The starting design was an antibody Fv against the cyanophage baseplate Pam3 plug gp18 domain-containing protein from Enterobacterales. It sat across the target's N-terminal strand and neighboring strands, with both chains contributing. All structures and binding effects described here were predicted, and none was measured.

Target sequence: MQLREIPLSATCQQFTISLSGRVWQMRLIWRDAAGWMLDMLSASGEPVITGIPLIPGTDLLAQYSWIDPGGRLVVVTEDEQPPGETSPGQTAKFYWLTD

Starting design: VH: EVQLVQSGAEVKKPGESLKISCKGSGYSRIDNNFGWVRQMPGKGLEWMGIIFPGLSDIRYSPSFQGQVTISADKSITTAYLQWSSLKASDTAMYYCARLIQSIDESSLHWGQGTLVTVSS VL: DIVMTQTPLSSPVTLGQPASISCRSSQSLLDSLGFINLYWLQQRPGQPPRLLIYEASNRASGVPDRFSGSGAGTDFTLKISRVEAEDVGVYYCMQNLQSPITFGGGTKVEIK

A model of the two together, with the target as the first chain:
Amino acid sequence: MQLREIPLSATCQQFTISLSGRVWQMRLIWRDAAGWMLDMLSASGEPVITGIPLIPGTDLLAQYSWIDPGGRLVVVTEDEQPPGETSPGQTAKFYWLTD
Amino acid sequence: EVQLVQSGAEVKKPGESLKISCKGSGYSRIDNNFGWVRQMPGKGLEWMGIIFPGLSDIRYSPSFQGQVTISADKSITTAYLQWSSLKASDTAMYYCARLIQSIDESSLHWGQGTLVTVSS
Amino acid sequence: DIVMTQTPLSSPVTLGQPASISCRSSQSLLDSLGFINLYWLQQRPGQPPRLLIYEASNRASGVPDRFSGSGAGTDFTLKISRVEAEDVGVYYCMQNLQSPITFGGGTKVEIK
Repeated sequence: MQLREIPLSATCQQFTISLSGRVWQMRLIWRDAAGWMLDMLSASGEPVITGIPLIPGTDLLAQYSWIDPGGRLVVVTEDEQPPGETSPGQTAKFYWLTD
Repeated sequence: EVQLVQSGAEVKKPGESLKISCKGSGYSRIDNNFGWVRQMPGKGLEWMGIIFPGLSDIRYSPSFQGQVTISADKSITTAYLQWSSLKASDTAMYYCARLIQSIDESSLHWGQGTLVTVSS
Repeated sequence: DIVMTQTPLSSPVTLGQPASISCRSSQSLLDSLGFINLYWLQQRPGQPPRLLIYEASNRASGVPDRFSGSGAGTDFTLKISRVEAEDVGVYYCMQNLQSPITFGGGTKVEIK
């Protein structure tokens, strides 16, 4: 099992990443009532999946098997709770996980 | 910055049990992962397995599956390698290692090694 | 398992001269994020291994620029442009594309 960190900071952000030869954009957004949310956008920035909550210890894309990204997106937190507003990059880390 | 400190050298007899340790310097439990590597006298490096304490996940090399137990203490950044019954062929240097990979950069940190000698 | 094959087994080199070490993998080391999962390690006599090169071509922190890595696919090379006395030791390639992690058999670099 290989684990590669996608470094984040505690800010809303959007960046490009290639997963198994397919280009995506990932967008991280803080929503006051819901916490940190992940959006998966196409290479051109069109929304594909929005509003994925950062639930620690699970594959964030598990319910979206049709994407077939070639790995798992996992968030790990020190307290095993969803990350707080300031947690990303400190007490919460985001990993691409492959076998 | 990252330091891995291993327990001291061991001299054992065949059939005895043994547990050796590797303590990582650094606070965050979510950053800790520990690999174990064997180096038999005069030989190359062999990957034994790895533990990801923050994910509760352990992976063994097929050659070592069922031969050793890898574990960690999530409250303390310490990993363990243990044998229930040592053999003379377990005589080797054992390293712990921590591979840190990100999309920006990667690093690999090594403990100082624990020499295990098993002789009758 | 991914088989890693190193050549030569031993590389005697005159001080100040270059050394070149080859590593071949049984399959491509390119991962799903576009990284080449090939690493070069140095083990000086009596010491633990040390990372020299990560992801085929990037020097690790504190590694002198006389060390360089290159290659893609299945063929990789570590070069030492001018060998110094402190470069004596055994060099290993390592892959971390898939479990189990595997190493090459090692190349002993020695003076003369």

The prefixes H: and L: mark the binder's heavy and light chains, and unprefixed residues belong to the target. Numbering is sequential along each chain.

CDR-H3 paired with the target's backbone at Glu5. Next door, Arg4 formed salt bridges with L:Asp31 and L:Glu55 and lay against L:Phe35. CDR-H2 covered Met1 and Leu3, while CDR-H1 reached the patch around Val76 and Lys93.

## Candidate 1: A glycine in CDR-H2

H:Gly54Tyr replaced a glycine that only grazed Val76. The calculation strongly favored it, and it became the best design so far. The tyrosine lay against Val76 and Glu78, and the framework residue H:Lys74 gained a salt bridge to Glu80. The ring probably covered surface that glycine, lacking a side chain, had left open.

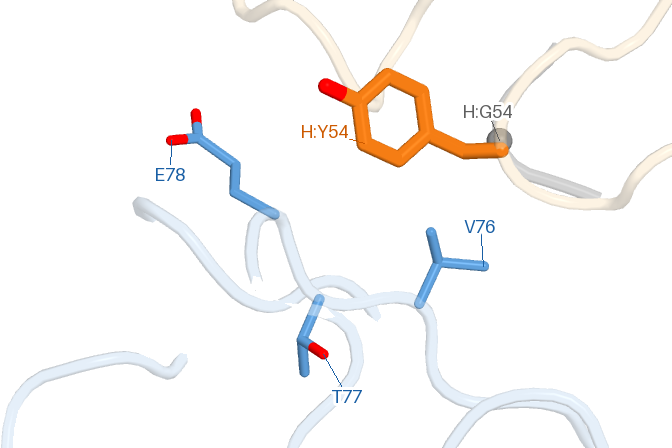
H:Gly54Tyr, with the old residue in gray, the new in orange, and target Val76, Thr77 and Glu78 in blue. Throughout, dashed lines are the polar contacts of just the one model drawn; some don't hold up in repeat predictions, and the text doesn't count them.

## Candidate 2: Similar shapes and a tyrosine

H:Ile30Leu, H:Ile103Leu, H:Asp104Tyr and L:Ser32Thr came together. The old residues had respectively touched the Val76 patch, lain along Arg4 to Pro7, brushed Pro7, and hydrogen-bonded to Ser20 and Trp96. The predicted effect was about neutral, and the edits were not kept. The tyrosine rested on Pro7, while the conservative replacements preserved most contacts, which may explain the tie.

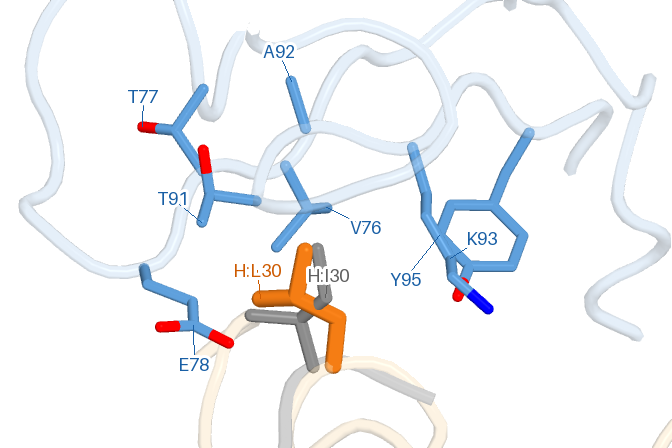
H:Ile30Leu among target Val76, Glu78, Lys93 and Tyr95.

## Candidate 3: Reversing a charge

H:Arg29Glu changed an arginine in marginal contact with Glu78. The model rated this candidate less likely to bind. The glutamate found no stable partner, and a negative charge plausibly suited the neighborhood of Glu78 less well.

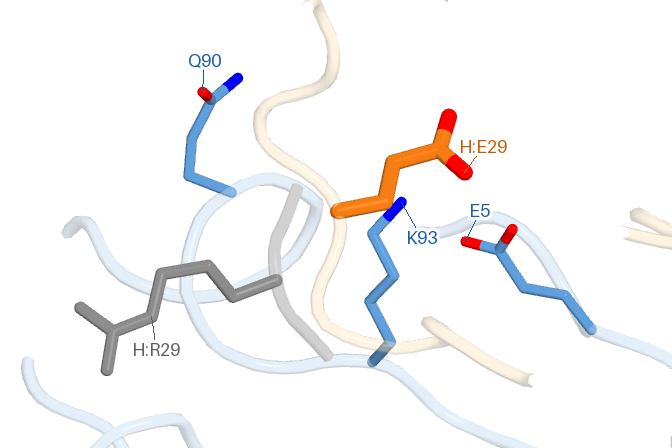
H:Arg29Glu with target Glu5, Gln90 and Lys93, the old binder overlaid on the new pose.

## Candidate 4: Reshaping CDR-H2

H:Ser28Asp, at the interface's fringe, accompanied H:Phe52Leu, H:Tyr54Gln and H:Leu55Val, whose original residues together covered Met1, Leu3, Val76 and Glu78. The calculation disfavored the set. H:Leu52 lost Leu3, H:Gln54 touched Leu3, Val76 and Tyr95, and H:Val55 shifted to Leu97. The salt bridge to Glu80 also disappeared. Removing both aromatic rings may have loosened the fit, though no edit was tested separately.

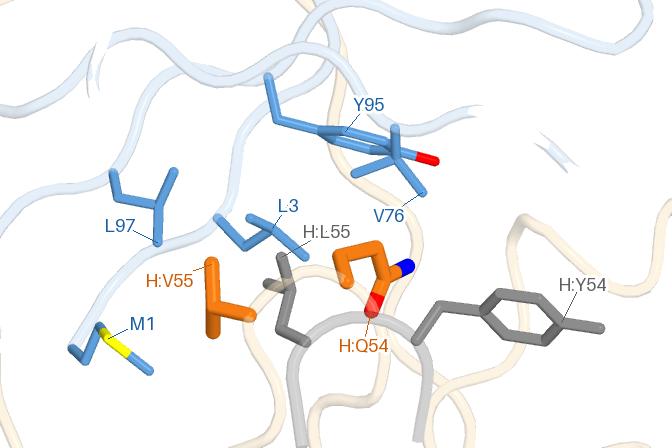
H:Tyr54Gln and H:Leu55Val with target Leu3, Val76, Tyr95 and Leu97, the old binder overlaid on the new pose.

## Candidate 5: An acid in CDR-L1

L:Leu33Asp replaced a leucine nestled against Arg4, Leu19 and Trp96. The result was expected to be a weaker binder. The aspartate gained a salt bridge to Arg4 and hydrogen bonds to Ser18, Ser20 and Gly21, but left Trp96, and CDR-H2 lost contacts with Met1. The polar bonds probably did not repay the lost hydrophobic packing and the cost of stripping water from a charge.

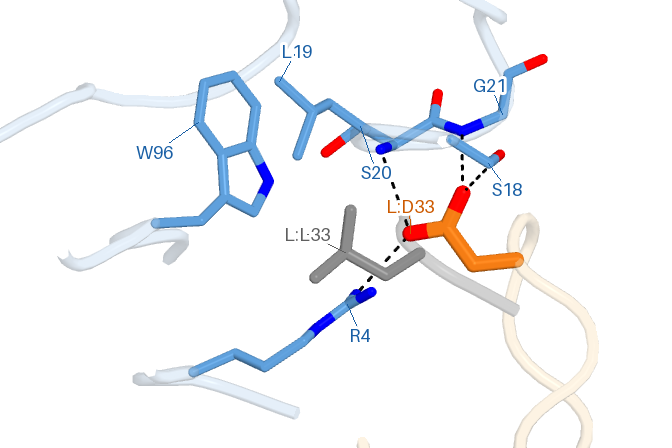
L:Leu33Asp beside target Arg4, Ser18 through Gly21, and Trp96.

## Candidate 6: Around Gln2 and Arg4

This candidate combined H:Gln101Trp, L:Phe35Tyr, L:Asn96Leu and L:Leu97Pro. The glutamine and phenylalanine had touched Arg4, with the glutamine also pairing with Glu5's backbone. The asparagine had hydrogen-bonded to Gln2, which the leucine skimmed. The predicted effect was strongly negative, and the model could not place the antibody reliably. Tryptophan's bulk or proline's rigidity might have been responsible, but the edits could not be separated.

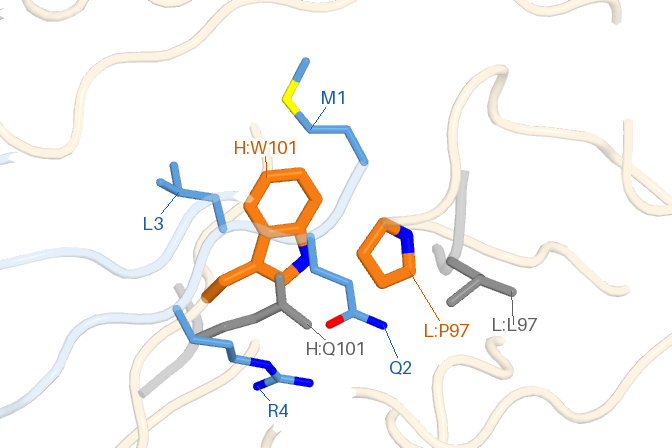
H:Gln101Trp and L:Leu97Pro with target Met1 through Arg4.

## Candidate 7: A serine in CDR-H3

H:Ser102Tyr enlarged a residue that sat against Glu5 and Pro7 and made a backbone hydrogen bond with Arg4. By the model, binding became far less likely. No dependable pose emerged, so the reason is conjecture: a large side chain may not fit where the two backbones run so close.

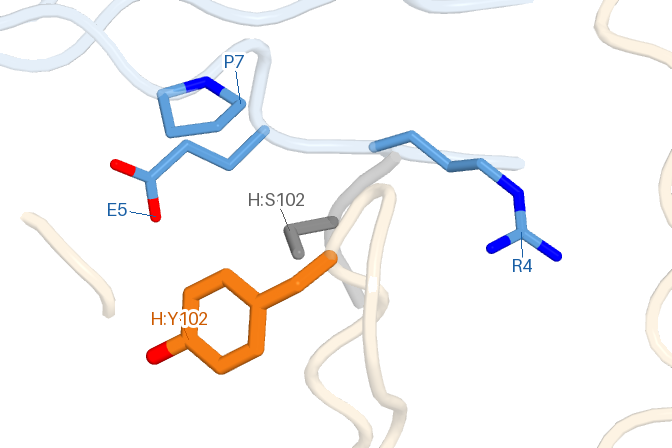
H:Ser102Tyr with target Arg4, Glu5 and Pro7.

## Candidate 8: Between opposite charges

H:Arg59Trp removed an arginine that formed a salt bridge with Asp99 but also lay near the like-charged Arg72. The edit was disfavored by the calculation. Tryptophan leaned on Met1, and H:Arg29 gained a salt bridge to Glu78. The pairing with Asp99 was apparently worth more than these gains and any relief from repulsion.

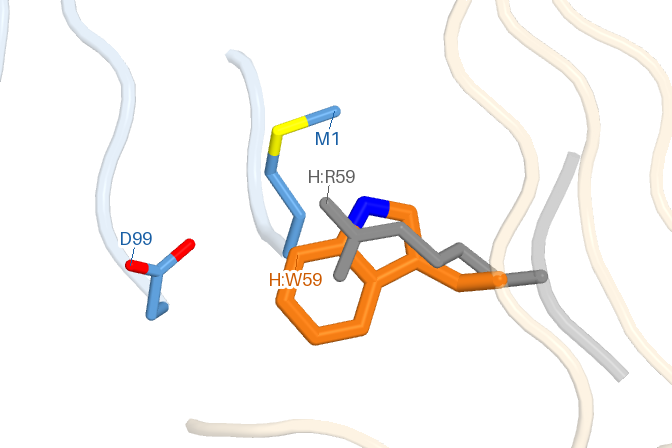
H:Arg59Trp near target Met1 and Asp99.

## Candidate 9: A tyrosine in CDR-L1

L:Asp31Tyr exchanged one of Arg4's salt-bridge partners for an aromatic ring. A much weaker binder was predicted, with no trustworthy placement on the target. Losing the charge, adding bulk, or both probably disrupted the site that held Arg4.

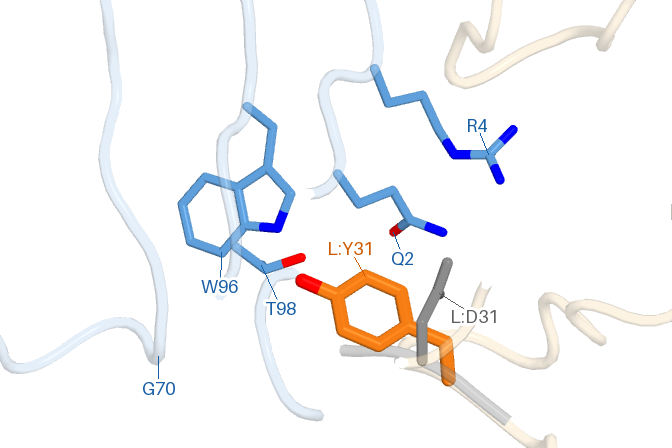
L:Asp31Tyr overlaid on the earlier design's pose, with target Gln2, Arg4, Trp96 and Thr98.

## Candidate 10: Reworking CDR-H1

H:Arg29Lys, H:Ile30Asn and H:Asp31Tyr came with L:Gln98Lys. The arginine had brushed Glu78, the isoleucine had covered the Val76 patch, the aspartate had paired with Lys93, and the glutamine had grazed Asp99. The predicted effect was negative. H:Asn30 hydrogen-bonded to the backbone of Val76 and Thr91, while H:Tyr31 lay against Lys93 and Tyr95. Giving up a hydrophobic side chain and the Lys93 salt bridge may have outweighed these contacts.

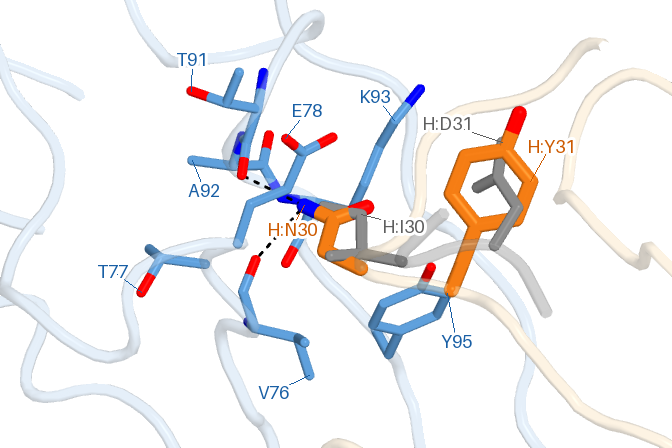
H:Ile30Asn and H:Asp31Tyr with target Val76, Thr91, Lys93 and Tyr95.

## Candidate 11: Arginine at L:35

L:Phe35Arg replaced the ring resting against Arg4. The model judged binding less likely. The new arginine still touched Arg4, while H:Ile103 lost contact with Arg4 and Ile6. Aromatic faces interact well with arginine, so losing the ring was a likely cost, perhaps compounded by charge repulsion.

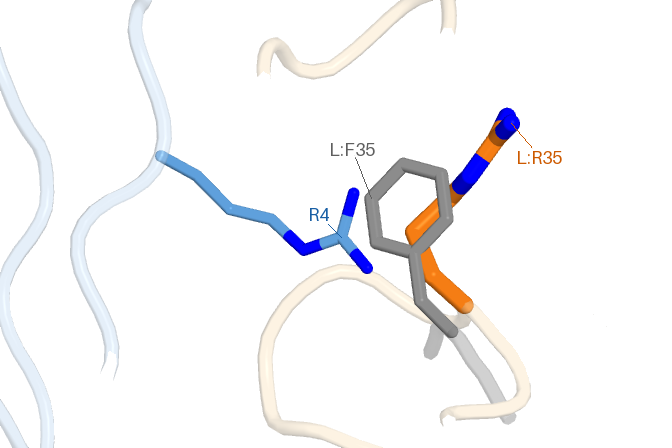
L:Phe35Arg next to target Arg4.

## Candidate 12: Tyrosine at H:59

H:Arg59Tyr put a different aromatic residue in place of the arginine near Asp99 and Arg72. It was expected to bind more weakly. Like tryptophan, tyrosine reached Met1 but could not form the Asp99 salt bridge, reinforcing the inference that charge mattered here.

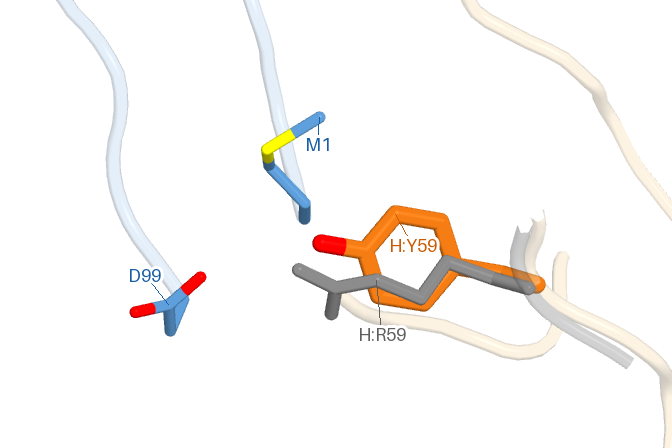
H:Arg59Tyr near target Met1 and Asp99.

## Candidate 13: Edits across three loops

H:Arg29Tyr and L:Leu97His changed residues in faint contact with Glu78 and Gln2, respectively, while L:Asp31Tyr and L:Phe35Val changed partners of Arg4. The calculation strongly disfavored the combination and settled on no reliable pose. L:Asp31Tyr had done the same alone, so it could have been enough to explain the result.

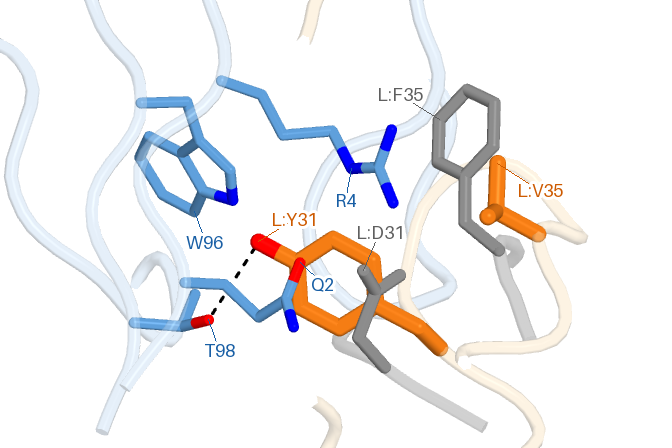
L:Asp31Tyr and L:Phe35Val with target Gln2, Arg4, Trp96 and Thr98.

## Candidate 14: Glutamine at L:35

L:Phe35Gln swapped the ring against Arg4 for a neutral, polar side chain. The predicted effect was negative. Glutamine kept touching Arg4 and added a hydrogen bond to it, though L:Leu33 lost Leu19. With no added charge to blame, the missing aromatic face was the simplest explanation covering both glutamine and arginine.

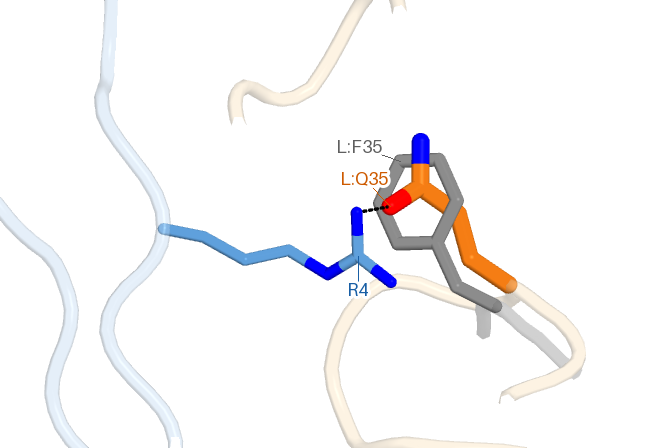
L:Phe35Gln next to target Arg4.

## Candidate 15: Charges and rings

H:Phe52Leu, H:Tyr54Glu, H:Ser102Lys and L:Phe35Tyr were combined. In that order, the old residues had contacted Met1 and Leu3; Val76 and Glu78; Arg4, Glu5 and Pro7; and Arg4. This candidate was far less likely to bind, by the model. L:Tyr35 stayed on Arg4, but H:Leu52 lost Leu3, H:Glu54 sat near Glu80, and H:Lys102 approached Lys93. Repulsion between like charges and poorer packing probably both contributed.

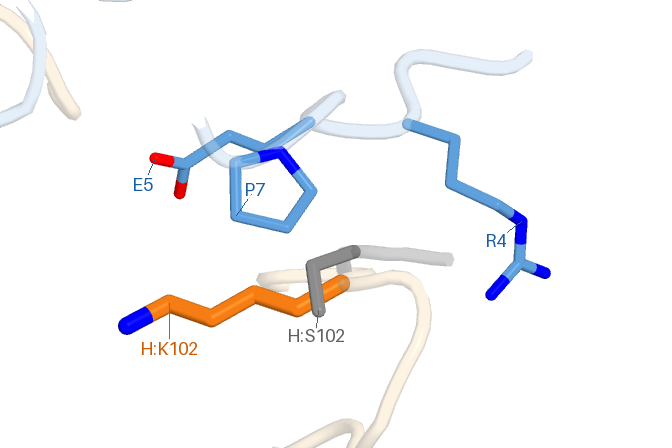
H:Ser102Lys with target Arg4, Glu5 and Pro7.

## Candidate 16: Three isoleucines and an asparagine

H:Ile30Leu and H:Ile103Leu returned, at the Val76 patch and the N-terminal strand, alongside H:Ile100Tyr and L:Asn37Glu. H:Ile100 had made no lasting target contact, and L:Asn37 had hydrogen-bonded to Gln2 and Arg4. The calculation favored this candidate, making it the best design so far.

H:Tyr100 lay against Glu5 and hydrogen-bonded to it. L:Glu37 kept the bond to Gln2 and formed a salt bridge with Arg4, while H:Arg29 paired with Glu78. Because both leucines had appeared in a neutral candidate, the tyrosine and glutamate were the likelier contributors, although neither was isolated.

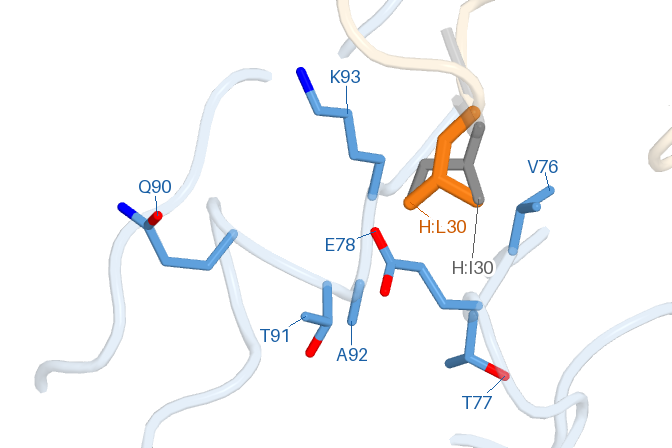
H:Ile30Leu among target Glu78, Thr91, Ala92 and Lys93.

## Candidate 17: Along the N-terminal strand

H:Phe52Tyr, H:Leu103Trp, H:Ser106Asp and L:Phe35Met were added to that design. H:Phe52 had covered Met1 and Leu3, and H:Leu103 had run along Glu5 to Pro7. H:Ser106 had just reached Arg4, against which L:Phe35 rested. The model predicted a weaker binder.

Yet H:Tyr52 hydrogen-bonded to Met1's backbone, H:Trp103 extended to Ile17, Leu19 and Trp96, H:Asp106 formed a salt bridge with Arg4, and L:Met35 still touched it. These contacts did not explain the outcome, though losing the ring at L:35 had been disfavored before.

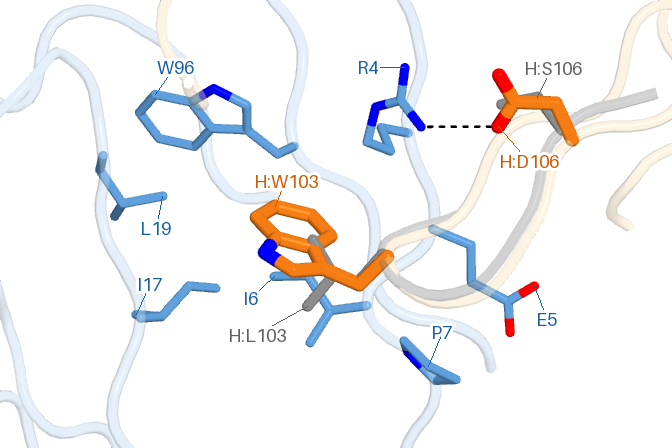
H:Leu103Trp and H:Ser106Asp with target Arg4 through Pro7, Ile17, Leu19 and Trp96.

## What this target wants

Candidate 16 was the best overall and was strongly favored over the start by the calculation, with a confidently predicted interface. It carried H:Ile30Leu, H:Gly54Tyr, H:Ile100Tyr, H:Ile103Leu and L:Asn37Glu.

Final design: VH: EVQLVQSGAEVKKPGESLKISCKGSGYSRLDNNFGWVRQMPGKGLEWMGIIFPYLSDIRYSPSFQGQVTISADKSITTAYLQWSSLKASDTAMYYCARLYQSLDESSLHWGQGTLVTVSS VL: DIVMTQTPLSSPVTLGQPASISCRSSQSLLDSLGFIELYWLQQRPGQPPRLLIYEASNRASGVPDRFSGSGAGTDFTLKISRVEAEDVGVYYCMQNLQSPITFGGGTKVEIK

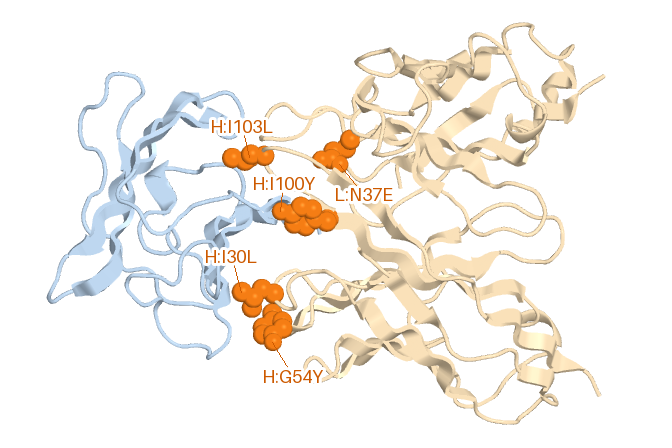
The final complex, with the target in pale blue, the binder in pale orange, and side chains changed from the start as orange spheres.

The predictions favor surrounding Arg4 with acids, at L:31, L:55 and probably L:37, together with phenylalanine at L:35 and a hydrophobic leucine at L:33. Beside these, H:101 to H:103 hydrogen-bond along the N-terminal strand, with a small serine preferred at H:102. A tyrosine at H:100 may help by reaching Glu5.

Elsewhere, the clearest predicted gain came from tyrosine at H:54, over Val76. The favored designs also kept phenylalanine at H:52, isoleucine or leucine at H:30 and H:103, and complementary charges: H:Arg29 near Glu78, H:Asp31 with Lys93, and H:Arg59 with Asp99.

The predictions argue against bulk at H:102, placing like charges together, trading established salt bridges for rings, and replacing well-seated hydrophobic side chains with polar ones, even when those add hydrogen bonds.